The target is the Rho-binding antiterminator from Alteromonas sp. 5E99-2.

Target sequence: MISCSDYDYIELVCLYKMTVELHFEGFSIIGVAHDTKRNSELLEGIQLIIEDDVQWYPLDTLLAMTAITKNTFFQHLEFSH

Starting antibody Fv, each chain numbered sequentially: VH: EVQLVESGGGLVQPGGSLRLSCAASEFTFSNYLDSWVRQAPGKGLEWVSVITQGGSTLYADSVKGRFTISRDSSKNTLYLQMNSLRAEDTAVYYCARDDLDTDFIYWGQGTLVTVSS VL: DIQMTQPPSPLFASVGDRVTITCRASQSIFRFLAWYQQKPGKAPKLLIYKASTLESGVPSRFSGSGSETEFTLTISSLQPDDFATYYCQQAFTSPWTFGQGTKVEIK

Co-folded model of the target and the binder:
Amino acid sequence: MISCSDYDYIELVCLYKMTVELHFEGFSIIGVAHDTKRNSELLEGIQLIIEDDVQWYPLDTLLAMTAITKNTFFQHLEFSH
Amino acid sequence: EVQLVESGGGLVQPGGSLRLSCAASEFTFSNYLDSWVRQAPGKGLEWVSVITQGGSTLYADSVKGRFTISRDSSKNTLYLQMNSLRAEDTAVYYCARDDLDTDFIYWGQGTLVTVSS
Amino acid sequence: DIQMTQPPSPLFASVGDRVTITCRASQSIFRFLAWYQQKPGKAPKLLIYKASTLESGVPSRFSGSGSETEFTLTISSLQPDDFATYYCQQAFTSPWTFGQGTKVEIK
């Protein structure tokens, strides 16, 4: 589970609909941050829009996030769990 | 300082394929984006594709489904595989690196791709 | 996609002139605007990023200003080396888009 301060950045990228790269163990994915959502197992995740499709990714295993849409808050974040 | 050198351009017929290479002279330890940017003769600049340090890719709509960007980190080399080439793909192709703090700060010299019968 | 518009080319000027090149974005890009210089047969060279930050090694006669949708590159006293084509580029988000360029030519 990511920290409360790290979660604020997840909400920020969703609020501004930023294009981000999410880094997981063994893969990365790029898309437009859309919203946060719990899945059917009540796990917290982030929804990305990738080529007009909504895809959900778990926050518990998220290692890092890179801002592809530029902003004044961060360029690259590594999450602690 | 990063130096970028493109190669692999040439004359190809419509519908053909060509693979461009871009050799980087050194690594950086910061995050970066590597792009292909093209310029048709006498025209302006058009971003084509990017690969992130993490391996994620994006493409301009004009090339999506036809071009594939990739990287061989062991050789410090960026590639652009171009398939189903069209006359409008005729351009000088540059590789360029964005180090996330600046924009496209490093550019290669460019390689010319001509798509003609 | 964010469209970038530059004034009609060419822009005629003499050595010593103050030259101003404008660039307009179709939507706000905040301050994430870059300027490039390109000479015939050469790759573009980054001059300014984040609208007003001068890249290392770029002469101080170059300056940039603006935010949101309207941006300006200024050359305070044009030098012979400055006859070139200038492109603005929104660096805000993908797909990254360029203006069509403004060529500065000798009057």
């Amino acid at each position: 589970m990511i920290s409360c301060s790290d979660y604020d950045y997840i909400e920020l990228v969703c609020l501004y609909k930023m294009t981000v790269e999410l880094h997981f163990e063994g893969f990365s994915i790029i898309g437009v941050a859309h919203d946060t959502k719990r899945n059917s197992e009540l796990l917290e995740g982030i929804q990305l829009i990738i080529e007009d499709d909504v895809q959900w990714y778990p926050l518990d295993t998220l290692l890092a996030m890179t801002a592809i849409t530029k902003n004044t808050f961060f360029q690259h974040l590594e999450f602690s769990h | 300082e990063v130096q970028l050198v493109e190669s692999g351009g040439g004359l190809v017929q419509p519908g053909g394929s060509l693979r461009l290479s871009c050799a980087a002279s050194e690594f950086t330890f910061s995050n970066y984006l590597d792009s292909w940017v093209r310029q048709a003769p006498g025209k302006g600049l058009e971003w084509v594709s990017v690969i992130t340090q993490g391996g994620s890719t994006l493409y301009a709509d004009s090339v999506k489904g036809r071009f594939t960007i990739s990287r061989d980190s062991s050789k410090n080399t960026l590639y652009l595989q171009m398939n189903s080439l069209r006359a409008e793909d005729t351009a000088v192709y540059y590789c360029a690196r964005d180090d996330l703090d600046t924009d496209f700060i490093y550019w290669g010299q460019g390689t010319l791709v001509t798509v003609s019968s | 996609d964010i469209q970038m518009t530059q004034p009609p080319s060419p822009l005629f000027a003499s050595v010593g002139d103050r030259v101003t090149i404008t660039c307009r974005a179709s939507q706000s890009i905040f301050r994430f605007l870059a300027w490039y210089q390109q000479k015939p047969g050469k790759a573009p060279k980054l001059l300014i990023y984040k609208a007003s930050t001068l890249e290392s090694g770029v002469p101080s006669r170059f300056s940039g200003s603006g935010s949101e949708t309207e941006f300006t590159l200024t050359i305070s006293s044009l030098q012979p080396d400055d006859f070139a084509t200038y492109y603005c580029q929104q660096a805000f988000t993908s797909p990254w888009t360029f203006g069509q360029g403004t060529k500065v030519e000798i009057k």

All structures and binding outcomes here are computational estimates, and none has been measured.

## Variant 1

Up, down or flat: where does predicted binding go after VH G54Y?

Up. In CDR-H2, Gly54 only grazes target Glu21, His23 and Ser28, whereas tyrosine rests against Glu21, His23 and His76. Its ring probably covers a stretch of strand that glycine leaves exposed. This variant becomes the parent sequence.

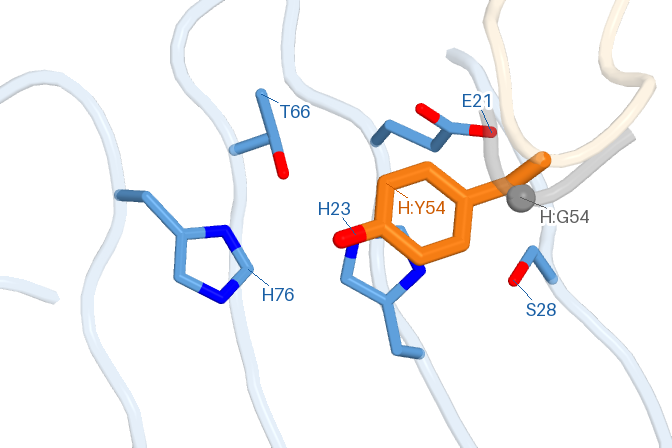
VH G54Y, with the old residue gray, the new one orange, and target Glu21, His23, Ser28, Thr66 and His76 blue. Each close-up shows one of several predicted models, with close polar atoms joined by dashes; the text follows the consensus of the predictions, so the two can differ.

## Variant 2

If VH Y54G and VH L58D were the only differences from the parent sequence, would predicted binding remain the same?

No, it would fall sharply. VH Gly54 makes a backbone hydrogen bond to target Ser28, but the ring's packing is gone. VH Asp58 loses leucine's contact with target Ile30, a poor partner for a charge. The reversal undoes an earlier gain, and aspartate may add to the cost. Neither is kept.

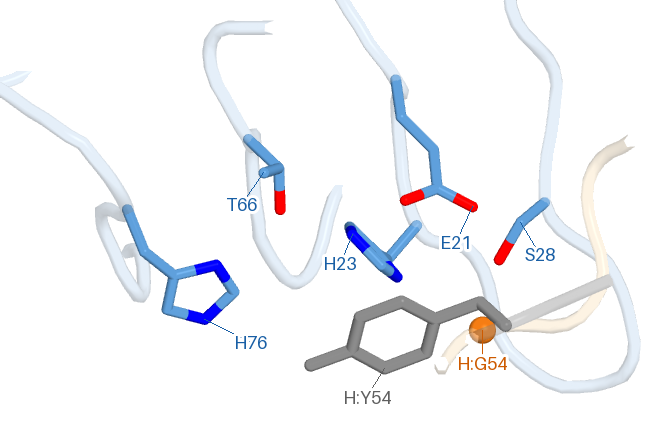
VH Y54G beside target Glu21, His23, Ser28 and His76.

## Variant 3

Is the variant with VH S56A and VH D101Q predicted to bind more tightly than the parent sequence?

Yes, more tightly. VH Ala56 gives up serine's hydrogen bond to target Glu21 but nestles against Ser28 and Ile29 as well as Glu21 and Ile30. In CDR-H3, Gln101 brushes target Gln75, where aspartate had no lasting contact, and VH Leu33 now meets target Ile68. This pair alone cannot show which substitution helps. Both enter the parent sequence.

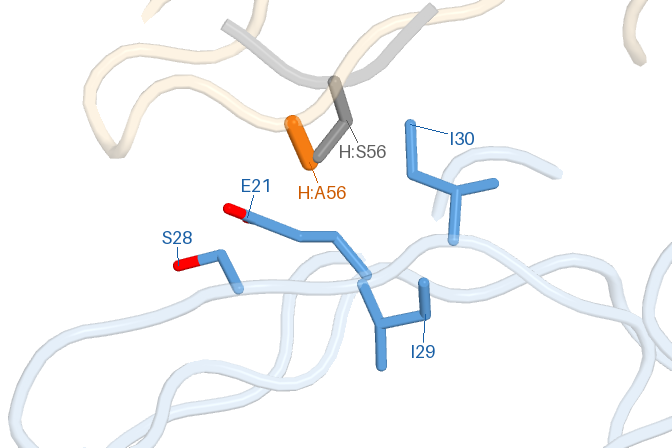
VH S56A among target Glu21, Ser28, Ile29 and Ile30.

## Variant 4

After VH T57V and VL S94F, is modelled binding up, down or flat?

Down. VH Val57 skims target Ile30 just as threonine does, and VL Phe94 stays peripheral, grazing target Thr19 and Thr69 instead of Thr19 and Ile68. Despite some new contacts elsewhere, VH Asp103 loses its salt bridge to target Lys70, and VL Phe92 comes off target Thr69. These indirect losses may explain the decline. The parent sequence stands.

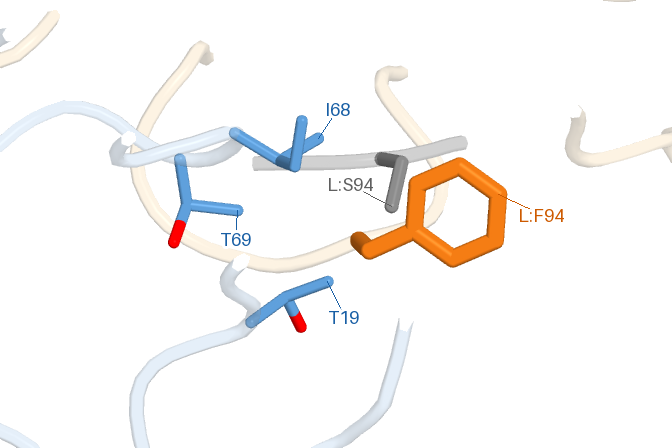
VL S94F near target Thr19, Ile68 and Thr69.

## Variant 5

If only VH T52I and VL F92S were changed, would computed binding stay the same?

No, it would drop steeply. In the parent sequence, VH Thr52 hydrogen-bonds to target Glu21, while VL Phe92 lies against target Thr69 and pairs its backbone with that of Lys70. Losing either the hydroxyl or the ring could hurt, but the variant cannot be placed reliably on the target, and it is dropped.

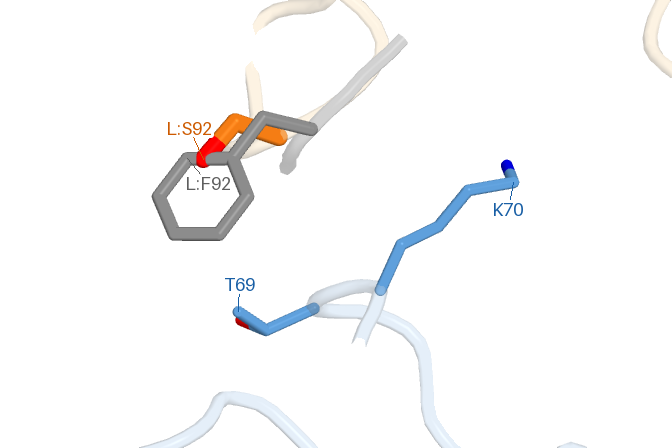
VL F92S, overlaid on the parent sequence's pose, with target Thr69 and Lys70.

## Variant 6

Is the variant with VH A56G and VL F92I expected to bind more tightly than the parent sequence?

No, far less tightly. VH Gly56 gains a backbone hydrogen bond to target Glu21 but loses alanine's packing. VL Ile92 keeps the backbone bond to target Lys70 and leans on that residue instead of Thr69. VH Asn31 and Leu33 also lose their packing with target His76 and Ile68. Either substitution could be responsible, and neither is retained.

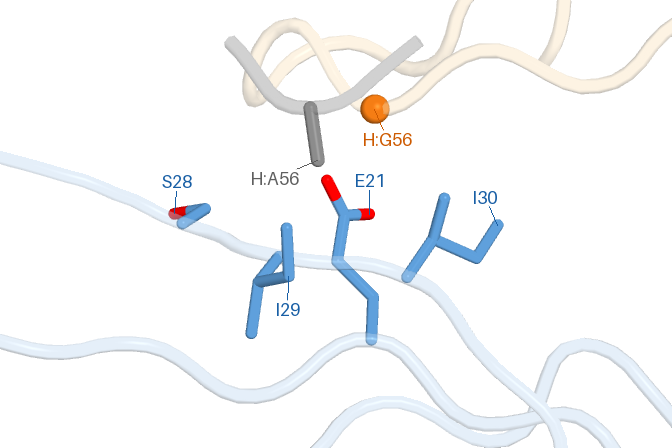
VH A56G with target Glu21, Ser28, Ile29 and Ile30.

## Variant 7

Up, down or flat: what is the binding prediction for VL F92W?

Down, by a wide margin. No dependable structure emerges to compare with phenylalanine's contacts at target Thr69 and Lys70. Since this is a lone substitution, aromatic character appears insufficient at this CDR-L3 position, and the larger indole may not fit. VL Phe92 stays.

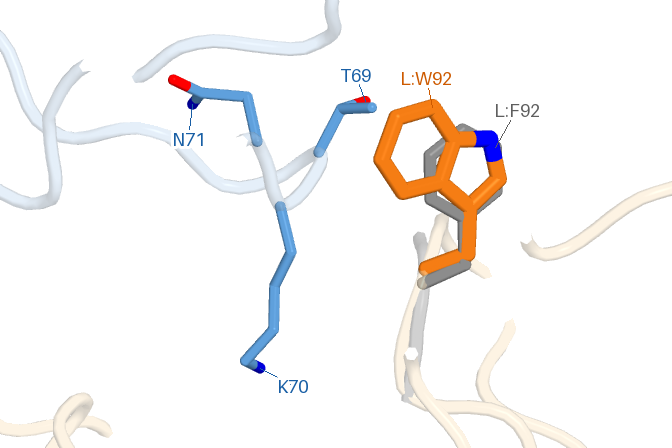
VL F92W, overlaid on the parent sequence's pose, with target Thr69, Lys70 and Asn71.

## Variant 8

With VH T102L and VL F32L as the only differences, would predicted binding hold steady?

No, it would decrease greatly. In the parent sequence, VH Thr102 hardly reaches target Lys70, while Phe32 of CDR-L1 lies against target Lys70 and Asn71. Losing that flat ring is a plausible cause, but the substitutions are not separated and the new complex is uncertain. Both are discarded.

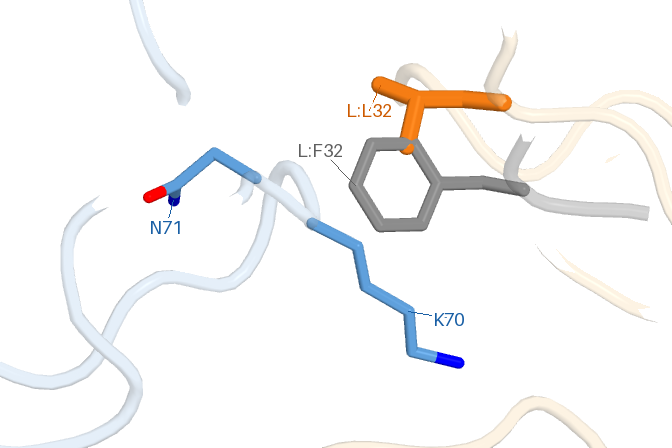
VL F32L beside target Lys70 and Asn71.

## Variant 9

Does the VH A56S variant bind more tightly than the parent sequence in the predictions?

No, less tightly. Serine recovers its hydrogen bond to target Glu21 but stops packing against Ser28 and Ile29, and VH Leu33 parts from target Ile68. This reversal isolates a benefit of VH Ala56, which stays. A snug methyl group seems worth more here than a hydrogen bond that must compete with water.

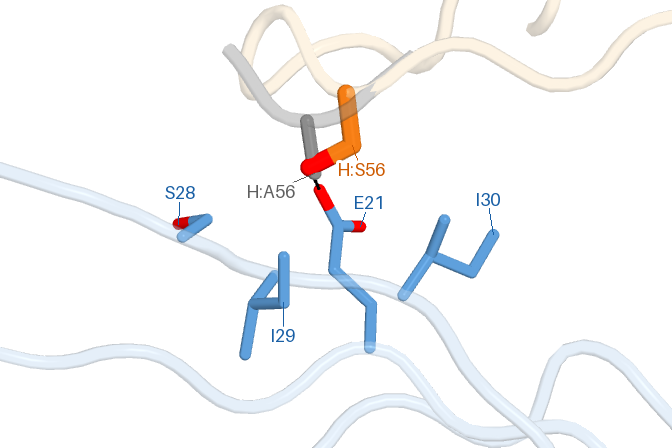
VH A56S among target Glu21, Ser28, Ile29 and Ile30.

## Variant 10

Is computed binding up, down or flat after VH Q101N and VL A91S?

Far down. VH Asn101 turns a faint contact with target Gln75 into a hydrogen bond, and VL Ser91 adds packing against target Lys70 while still bonding to it through the backbone. However, that lysine loses its salt bridge to VH Asp103 and its backbone bond to VL Phe92, which also stops packing against target Thr69. The rearrangement probably costs more than the new contacts return, and the parent sequence is unchanged.

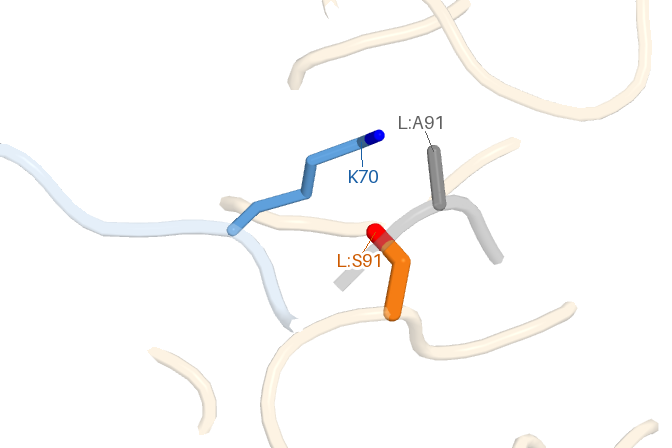
VL A91S next to target Lys70.

## Variant 11

If VH T52S and VL T93Y were the sole changes, would modelled binding remain the same?

No, it would decrease. VH Ser52 keeps the hydrogen bond to target Glu21 without threonine's packing. VL Tyr93 trades a hydrogen bond and close fit with target Thr69 for glancing contacts with Tyr16, Lys17 and Thr69. New contacts form elsewhere, but packing on target His76 and the salt bridge from VH Asp103 are lost. Either threonine may matter, and both remain.

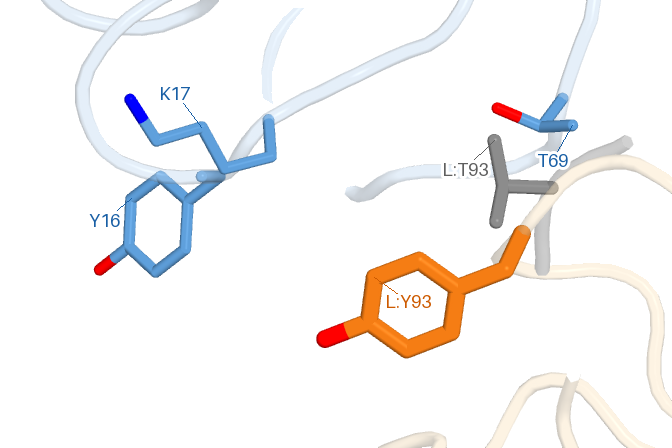
VL T93Y, with the earlier binder overlaid on the new pose, near target Tyr16, Lys17 and Thr69.

## Variant 12

Is the VH A56L variant predicted to hold the target more tightly than the parent sequence does?

No, much less tightly. Leucine touches the same target residues as alanine, but VH Tyr54 comes away from target His76, while VH Thr102 gains a backbone bond to target Lys70. The extra bulk may push CDR-H2 out of position. Alanine is retained.

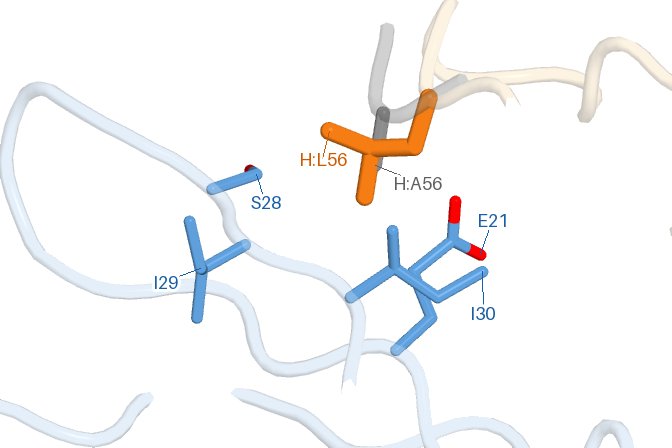
VH A56L against target Glu21, Ser28, Ile29 and Ile30.

## Variant 13

Up, down or flat: how does expected binding respond to VH D98E?

Down, and heavily. Asp98 in CDR-H3 forms a salt bridge with target Lys70, which glutamate scarcely contacts. VH Asn31 also loses packing against target His76, although VH Gln101 gains a hydrogen bond to target Gln75. With the charge unchanged, the longer side chain presumably misplaces the carboxylate. Aspartate stays.

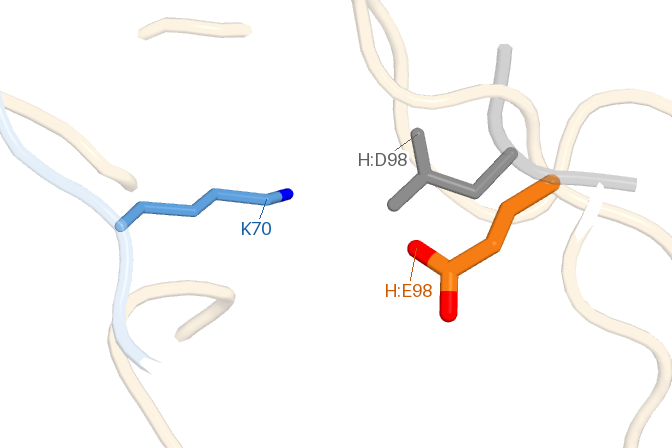
VH D98E beside target Lys70.

## Variant 14

Would predicted binding be unchanged if VH Y54V and VH T57S were the only differences?

No, it would be far weaker. In the parent sequence, VH Tyr54 covers target Glu21, His23, Ala64 and His76, while VH Thr57 just brushes target Ile30. Valine is probably too short to replace the ring, though the variant has no trustworthy structure and serine may contribute. Neither is adopted.

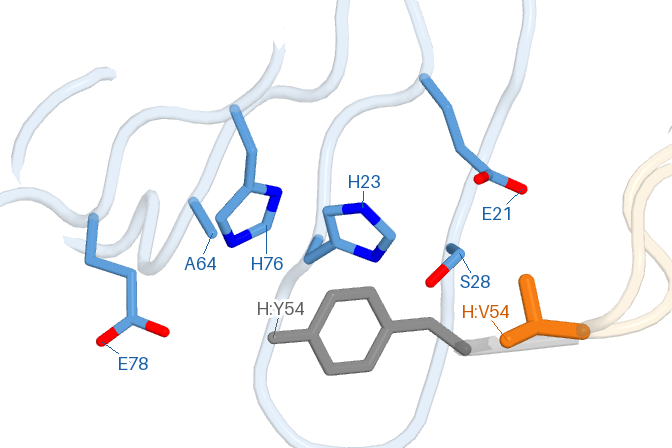
VH Y54V near target Glu21, His23, Ala64 and His76.

## Variant 15

Is the variant with VH T52N and VL T93F computed to bind more tightly than the parent sequence?

No, far less tightly. VH Thr52 and VL Thr93 combine packing with hydrogen bonds to target Glu21 and Thr69, respectively. Asparagine changes the bonding geometry, and phenylalanine offers bulk without a hydroxyl. These explanations are tentative because the variant's position on the target is unresolved. The threonines are kept.

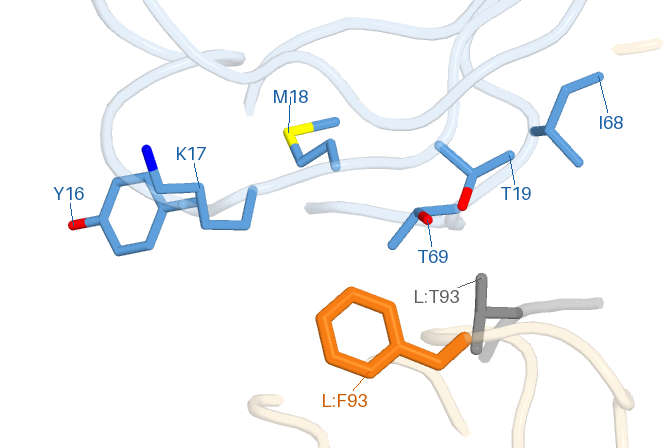
VL T93F near target Tyr16, Lys17, Thr19 and Thr69.

## Variant 16

After VH L58Q and VL F32W, does predicted binding go up, go down or stay flat?

Up. VH Gln58 preserves leucine's contact with target Ile30, and VL Trp32 lies against target Lys70 and Asn71 as phenylalanine does. Elsewhere, VH Thr52 reaches target Ile30, the VH Tyr54 backbone bonds to target Ser28, and VH Gln101 hydrogen-bonds to target Gln75. A broader ring or a better seated CDR-H2 could explain the gain, but neither substitution is tested alone. Both are carried forward.

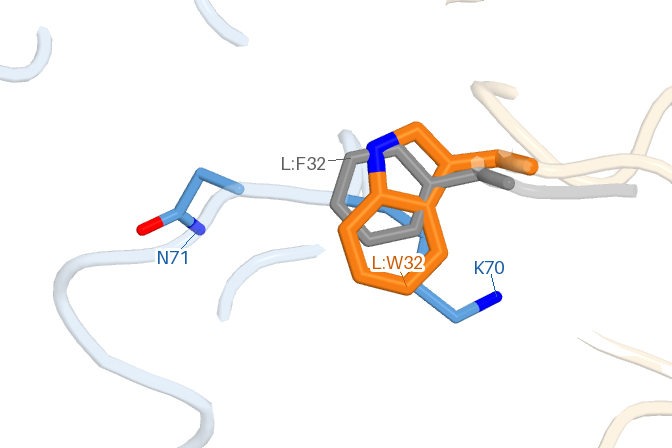
VL F32W beside target Lys70 and Asn71.

## What the predictions favor

The best design overall is variant 16: VH: EVQLVESGGGLVQPGGSLRLSCAASEFTFSNYLDSWVRQAPGKGLEWVSVITQYGATQYADSVKGRFTISRDSSKNTLYLQMNSLRAEDTAVYYCARDDLQTDFIYWGQGTLVTVSS VL: DIQMTQPPSPLFASVGDRVTITCRASQSIFRWLAWYQQKPGKAPKLLIYKASTLESGVPSRFSGSGSETEFTLTISSLQPDDFATYYCQQAFTSPWTFGQGTKVEIK

It carries VH G54Y, S56A, L58Q and D101Q with VL F32W. Its interface is modelled with confidence, and its predicted binding is far better than that of the starting design.

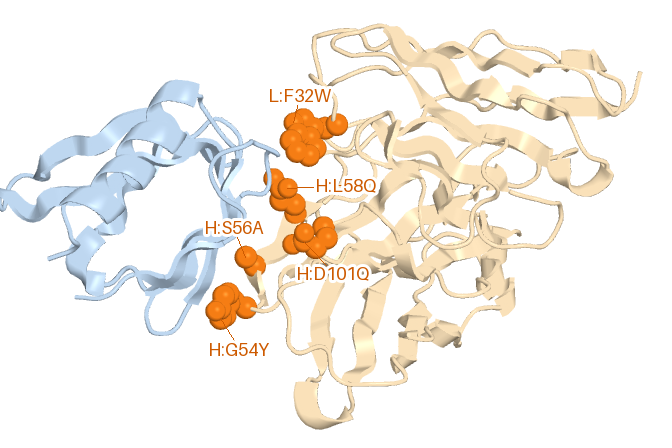
The final complex, with the target pale blue, the binder pale orange, and side chains that differ from the start as orange spheres.

Along the target's strands, the predictions favor tyrosine at VH 54 over target Glu21, His23 and His76, and alanine at VH 56, where both serine and leucine fare worse. Paired substitutions suggest, less firmly, threonine at VH 52 and an uncharged side chain at VH 58 that reaches target Ile30.

Around the target loop from Ile68 to Asn71, they favor aspartate at VH 98 and phenylalanine at VL 92. The modelled contacts also support aspartate at VH 103 and a broad aromatic ring at VL 32 for target Lys70, threonine at VL 93 for target Thr69, and hydrophobic VH Leu33 and VL Trp96 for target Ile68.

The predictions argue against extra bulk at VH 56 or VL 92, a longer acid at VH 98 and, tentatively, large rings at VL 93. They also disfavor gaining a hydrogen bond at the expense of close packing or a salt bridge to target Lys70.